User: The target is a bacterial nitrogen regulatory protein.

Target sequence: MPDLAELFTPGRIALDVEATSKRQLLRELAELVARDLGVDAEAILEALLEREKLGSTAIGEGIAIPHARVESIDDLVGAFVRLVKGVDFDALDEEPVDLIFLLLAPVATSSAEHLRILAKLARALRDPELREALRHAESPERVLELLAAGRRQSRAA

Starting minibinder: SEERRRRVMRRVEEFIKKRGLSEEDAELLREIVEEYLSGRISEPDFRLALRFFFHLVGLAGPEADAFLAAILD

Co-folded model of the target and the binder:
């Protein structure tokens, strides 16, 4: 099972981003990935918007995990955005969202593989210490360290 | 309890059959429910996993909520 940190690179991590709506945030995420991978941002955005129609990807506590299958990638891809100010994401707990983890999968990815990664990420983010550390991270490299340490702590305990 | 486990898994199988889930998706759903019944995941994590599952198989979120109500009592 892949380590969560392996899905991300510093180029797909953006801190202190400003967005005022869910749609603007999803566009920022699509552009971040597209810029890093050299792929079409509009295709990614369209896939994310289509999937959001099935229901909000907010999971509570200021976190959302937008996800979709896209044609332009060969492996699972993660991106992370932290907002300066949270945006309304239609969360069930009604909290604005400021920590956003994007997960994109190749179109051939099985539901089981995709779900496994989503569940692993969501489970790690239930740790309030990890959430606080992410809110205070000063660099993309620190975010990667936190994601790797979360896996290491789970195994050590 | 064992009685509750049997009742829940019967409802899961009825849902699988009624919706015509593929065998791969059916097995995934069974695994999610069994992890919850065994205590390996919490109720909040179980609810979230089901919402992800329904999202990934193209079923609407309200159906996930209805499924949860049917199997949790």
């Amino acid at each position: 099972m892949p380590d969560l940190a392996e899905l991300f690179t510093p180029g797909r991590i953006a801190l202190d981003v400003e967005a005022t709506s869910k749609r603007q945030l999803l566009r920022e995420l699509a552009e971040l990935v597209a810029r890093d991978l050299g792929v079409d941002a509009e295709a990614i955005l369209e896939a994310l918007l289509e999937r959001e129609k099935l229901g909000s990807t907010a999971i509570g506590e200021g976190i959302a995990i937008p996800h979709a299958r896209v044609e332009s990638i060969d492996d699972l891809v993660g991106a992370f955005v932290r907002l300066v100010k949270g945006v309304d994401f239609d969360a069930l707990d009604e909290e604005p969202v400021d920590l956003i983890f994007l997960l994109l999968a190749p179109v051939a990815t099985s539901s089981a593989e995709h779900l496994r990664i989503l569940a692993k990420l969501a489970r790690a983010l239930r740790d309030p210490e990890l959430r606080e550390a992410l809110r205070h991270a000063e660099s993309p490299e620190r975010v990667l360290e936190l994601l790797a340490a979360g896996r290491r702590q789970s195994r050590a305990a | 309890s064992e009685e509750r486990r049997r009742r829940v898994m019967r409802r899961v199988e009825e849902f699988i059959k009624k919706r015509g889930l593929s065998e791969e998706d059916a097995e995934l759903l069974r695994e999610i429910v069994e992890e919850y019944l065994s205590g390996r995941i919490s109720e909040p994590d179980f609810r979230l996993a089901l919402r992800f599952f329904f999202h990934l198989v193209g079923l609407a979120g309200p159906e996930a909520d209805a499924f949860l109500a049917a199997i949790l009592d």

Expert: All structures and outcomes here are computed predictions, and none has been checked by experiment.

User: What happens with L to R at position 28 of the binder?

Expert: The mutant scores below the starting design, which remains the current lead. L28, in the binder's second helix, rests against target S111, A112 and L115, whereas the arginine mutant cannot be placed reliably. A charged group probably suits this largely nonpolar patch poorly.

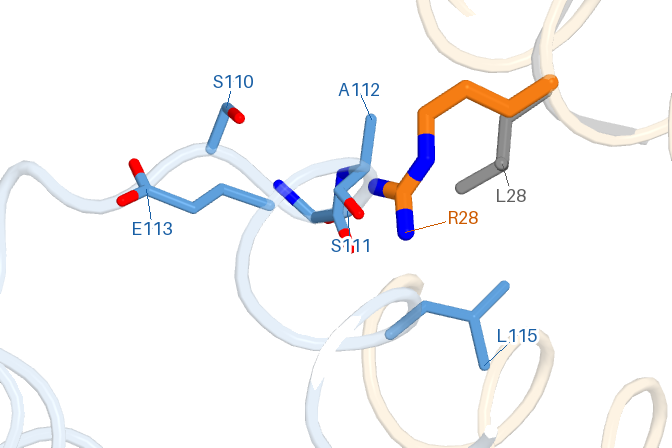
L to R at position 28, overlaid on the earlier pose, with the old side chain gray, the new one orange and target residues, including S111, A112 and L115, blue. The close-ups each come from a single predicted structure, whose polar contacts are dashed; a bond that most other predictions lack is treated as absent in the text.

User: What about F to Y at position 52?

Expert: Predicted binding is much weaker. F52, in the binder's third helix, nestles among target I59, H67, L115, L118 and A122; with tyrosine, the binding arrangement becomes uncertain. The added hydroxyl may be costly to bury in this mostly hydrophobic pocket.

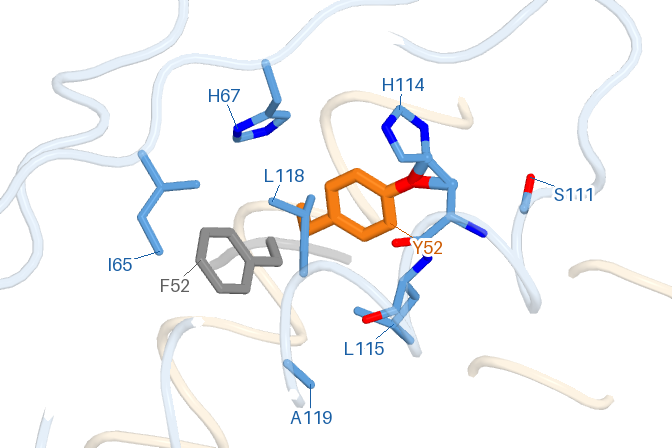
F to Y at position 52, with target residues including H67, L115 and L118.

User: And I to V at position 32?

Expert: The modelled interface improves, and this mutant becomes the current lead. In the second helix, binder I32 leans on target L115, while the shorter valine only grazes it. Less contact does not itself explain the gain, though trimming the side chain might let its neighbors settle better.

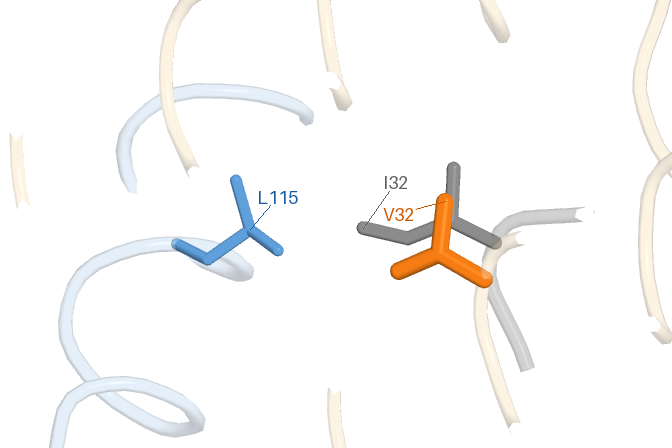
I to V at position 32, beside target L115.

User: How does R to F at position 19 fare?

Expert: It scores about level with the current lead and is not kept. Neither side chain at this first-helix position makes lasting contact with the target, which probably explains why such different chemistry matters so little.

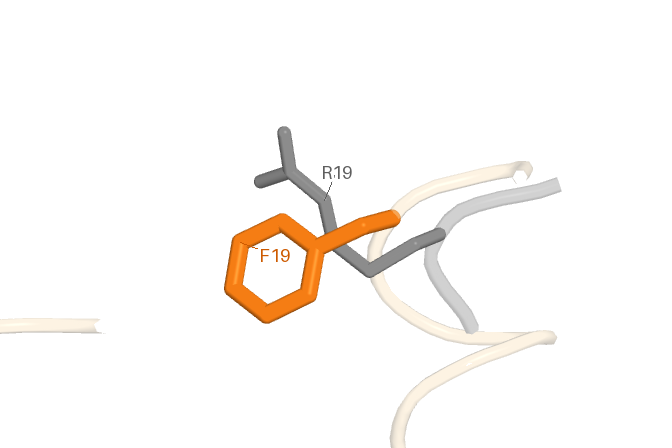
R to F at position 19, with no target residue near enough to draw.

User: What does F to M at position 52 do?

Expert: It brings a predicted loss. Methionine retains the ring's contacts with target L118, A119 and A122 but gives up I59, H67 and L115. Binder L48 shifts from target I59 to R123, and binder L56 loses its backbone hydrogen bond to target R69, although binder E24 gains a hydrogen bond to target S111. A flexible chain apparently fills this pocket less well than a broad ring.

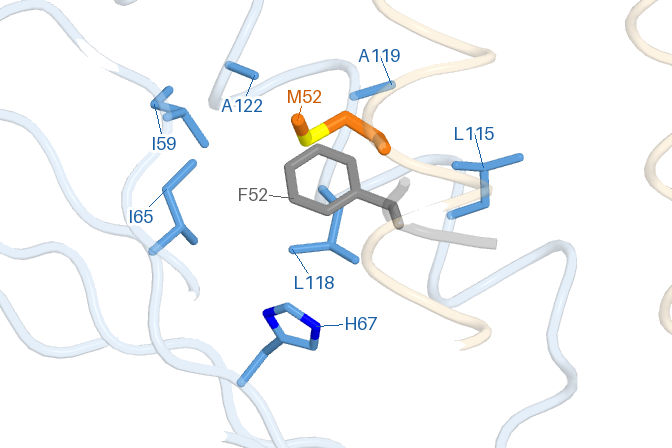
F to M at position 52, with target residues including I59, H67, L118 and A122.

User: And K to E at position 17?

Expert: Predicted binding is essentially unchanged, so lysine stays. The charge reversal falls in the binder's first helix, where neither residue consistently reaches the target.

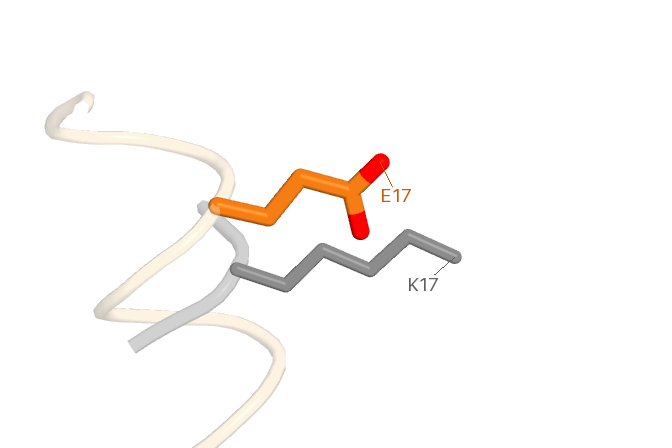
K to E at position 17, with no target residue within drawing range.

User: What about H to G at position 55?

Expert: This mutant is expected to be a stronger binder and becomes the current lead, carrying V32 along. Binder H55, in the third helix, lies against target L54 and makes a backbone hydrogen bond to target R51. Glycine only brushes both, and a salt bridge from binder D45 to target R123 also disappears. These losses do not account for the gain; relief of crowding is one possibility.

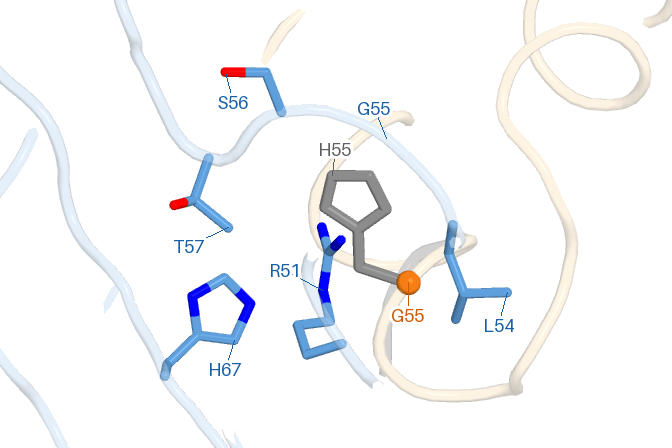
H to G at position 55, with target residues including R51, L54 and H67.

User: How does Y to W at position 36 compare?

Expert: The modelled interface is about as good as before, and the change is dropped. Neither aromatic side chain engages the target steadily from this spot in the second helix.

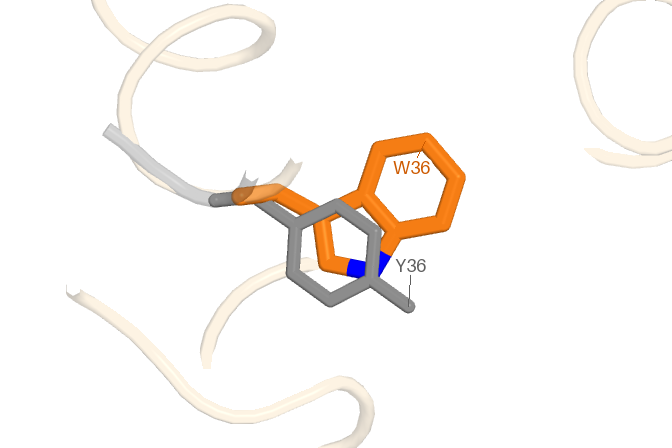
Y to W at position 36, with no target residue close enough to show.

User: What comes of F to V at position 52?

Expert: The modelled interface deteriorates sharply. Valine still meets target L115 and L118 but loses I59, H67 and A122. It is hydrophobic, yet probably too short to span the pocket.

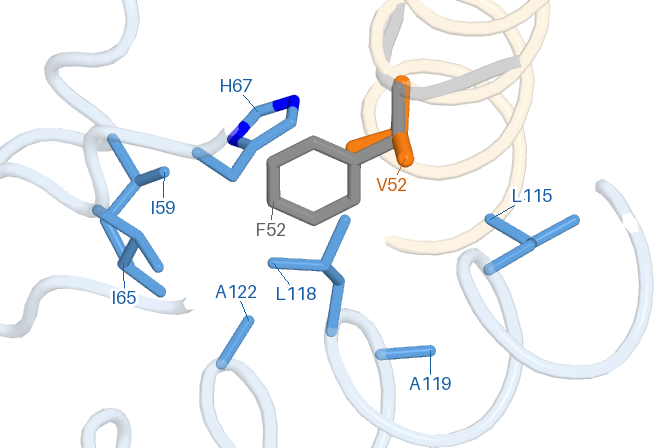
F to V at position 52, with target residues including I59, H67, L115 and L118.

User: And A to L at position 60?

Expert: There is no clear predicted gain or loss, so alanine stays. In this binder loop, leucine turns a glancing touch on target L54 into fuller packing, but the extra contact appears to add little.

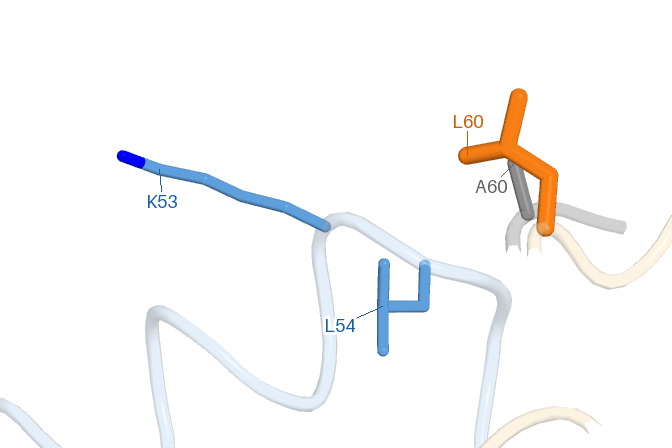
A to L at position 60, near target K53 and L54.

User: What happens with G to F at position 55?

Expert: The mutant scores far below the current lead. Glycine just skims target R51 and L54, while phenylalanine leaves the binder without a dependable placement. That fits the idea that there is little room here.

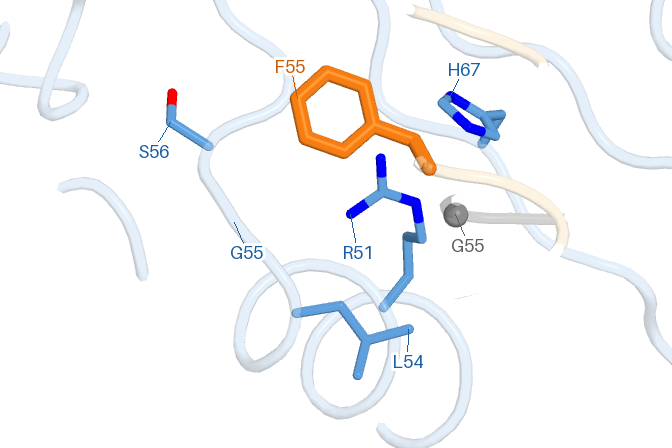
G to F at position 55, with target residues including R51, L54 and H67.

User: And G to D at position 55?

Expert: The predicted loss is large. Where glycine hardly meets the target, aspartate presses against target R51 and H67, forming a salt bridge with the first and a hydrogen bond with the second. Those contacts look favorable, but may not repay the cost of crowding the site and stripping water from a charge.

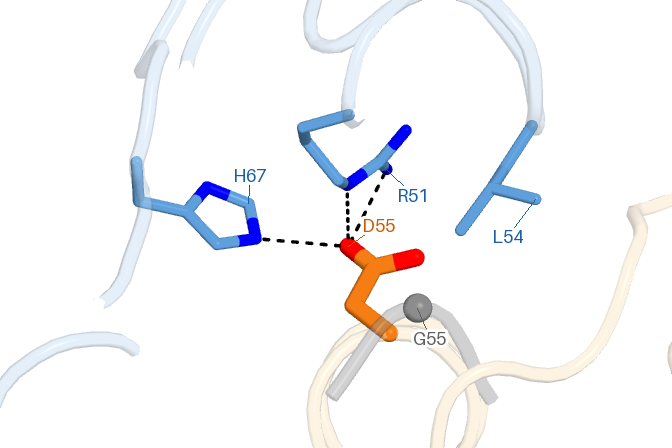
G to D at position 55, with target R51, L54 and H67.

User: What does L to Y at position 28 do?

Expert: This mutant is expected to be a much weaker binder. Tyrosine keeps contact with target A112 and L115 but trades S111 for R116. Binder E31 gains a salt bridge to target R116, and binder F53 and L56 pick up target L115 and H67, respectively. However, binder F52 loses target L115, and the backbone hydrogen bond from binder L56 to target R69 breaks. The larger ring seems to disturb the central packing.

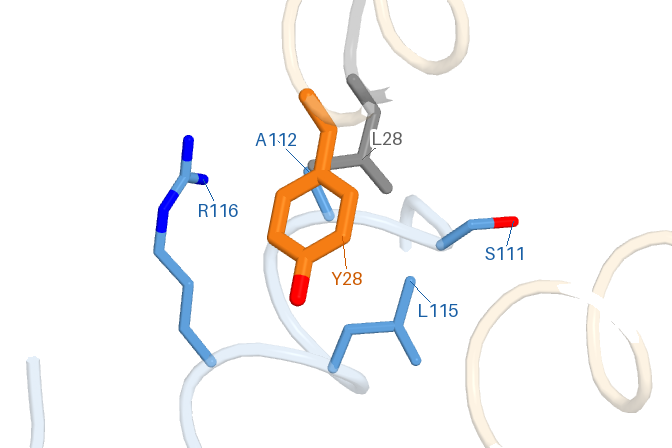
L to Y at position 28, with target S111, A112, L115 and R116.

User: What about L to Q at position 56 together with G to Q at position 61?

Expert: Predicted binding is far weaker. Binder L56, in the third helix, sits against target H114, L115 and L118. Glutamine keeps only H114, adding a hydrogen bond there, and loses the backbone bond to target R69. Position 61, in the binder's fourth helix, retains its backbone bond with target L54, and binder E24 gains a hydrogen bond to target S111. Lost hydrophobic packing is a plausible cause, but neither change is tested alone.

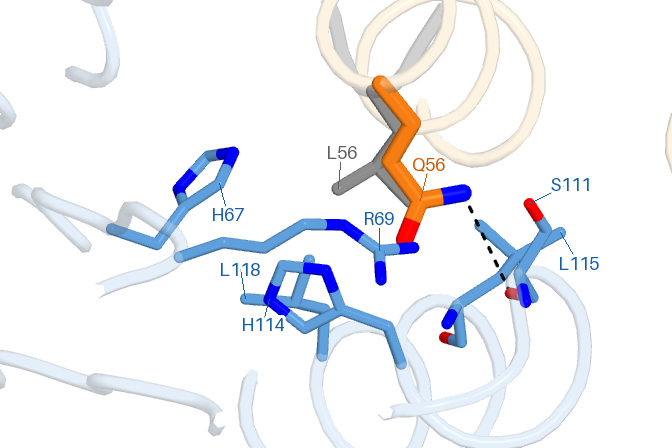
L to Q at position 56, with target residues including R69, H114, L115 and L118.

User: How does V to Q at position 57 fare?

Expert: It scores below the current lead. Either residue at this third-helix position makes only faint contact with target S111, so the contacts leave the loss unexplained.

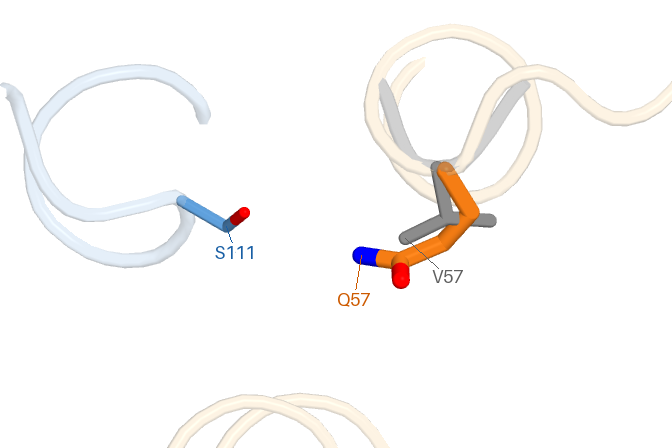
V to Q at position 57, near target S111.

User: What about A to Q at position 49 together with A to P at position 60?

Expert: The pair yields a predicted gain and joins V32 and G55 in the current lead. In the third helix, binder A49 scarcely reaches target L115, whereas glutamine lies against both L115 and A119. Proline in the binder's loop touches target L54 as lightly as alanine does. Added packing or a stiffer loop could help, but the credit cannot be assigned to either change.

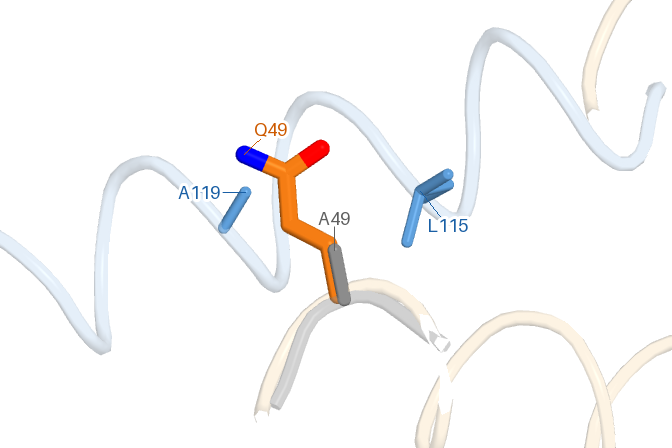
A to Q at position 49, with target L115 and A119.

User: And R to K at position 40 with P to K at position 44?

Expert: Predicted binding stays about the same, and neither change is kept. Binder loop position 40 has no persistent target contact either way, and position 44, in the third helix, only grazes target R126 before and after.

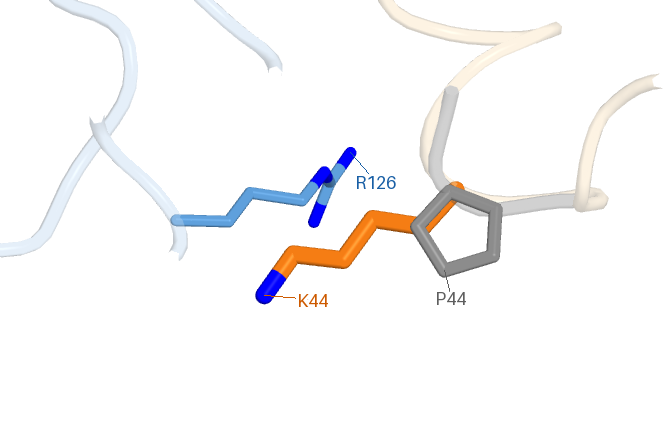
P to K at position 44, near target R126.

User: Which design comes out best overall?

Expert: The best combines I to V at position 32, A to Q at position 49, H to G at position 55 and A to P at position 60. It scores far above the start, and its interface is predicted with confidence.

Final sequence: SEERRRRVMRRVEEFIKKRGLSEEDAELLREVVEEYLSGRISEPDFRLQLRFFFGLVGLPGPEADAFLAAILD

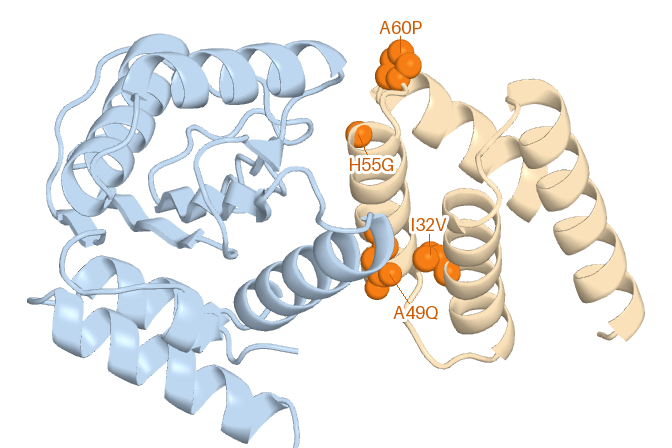
The final complex, with the target pale blue, the binder pale orange and side chains that differ from the start as orange spheres.

User: What does this target want from a binder?

Expert: The predictions favor a closely fitted hydrophobic center: binder F52 in the pocket of target I59, H67, L115, L118 and A122, with binder L28 and L56 also gathered around target L115. Binder L48 and Q49 extend that packing, and binder R51 meets target L92. Polar contacts surround it: binder D45 forms salt bridges with target R123 and R126, binder D25 hydrogen-bonds to target S111, and binder L56 and G61 make backbone bonds to target R69 and L54, respectively.

On the binder, they also favor glycine at 55, valine at 32 and 57, and Q49 paired with P60. They argue against tyrosine, methionine or valine at 52, arginine or tyrosine at 28, bulk or negative charge at 55, and glutamines at 56 and 61 together. Fit appears to matter more than simply adding contacts.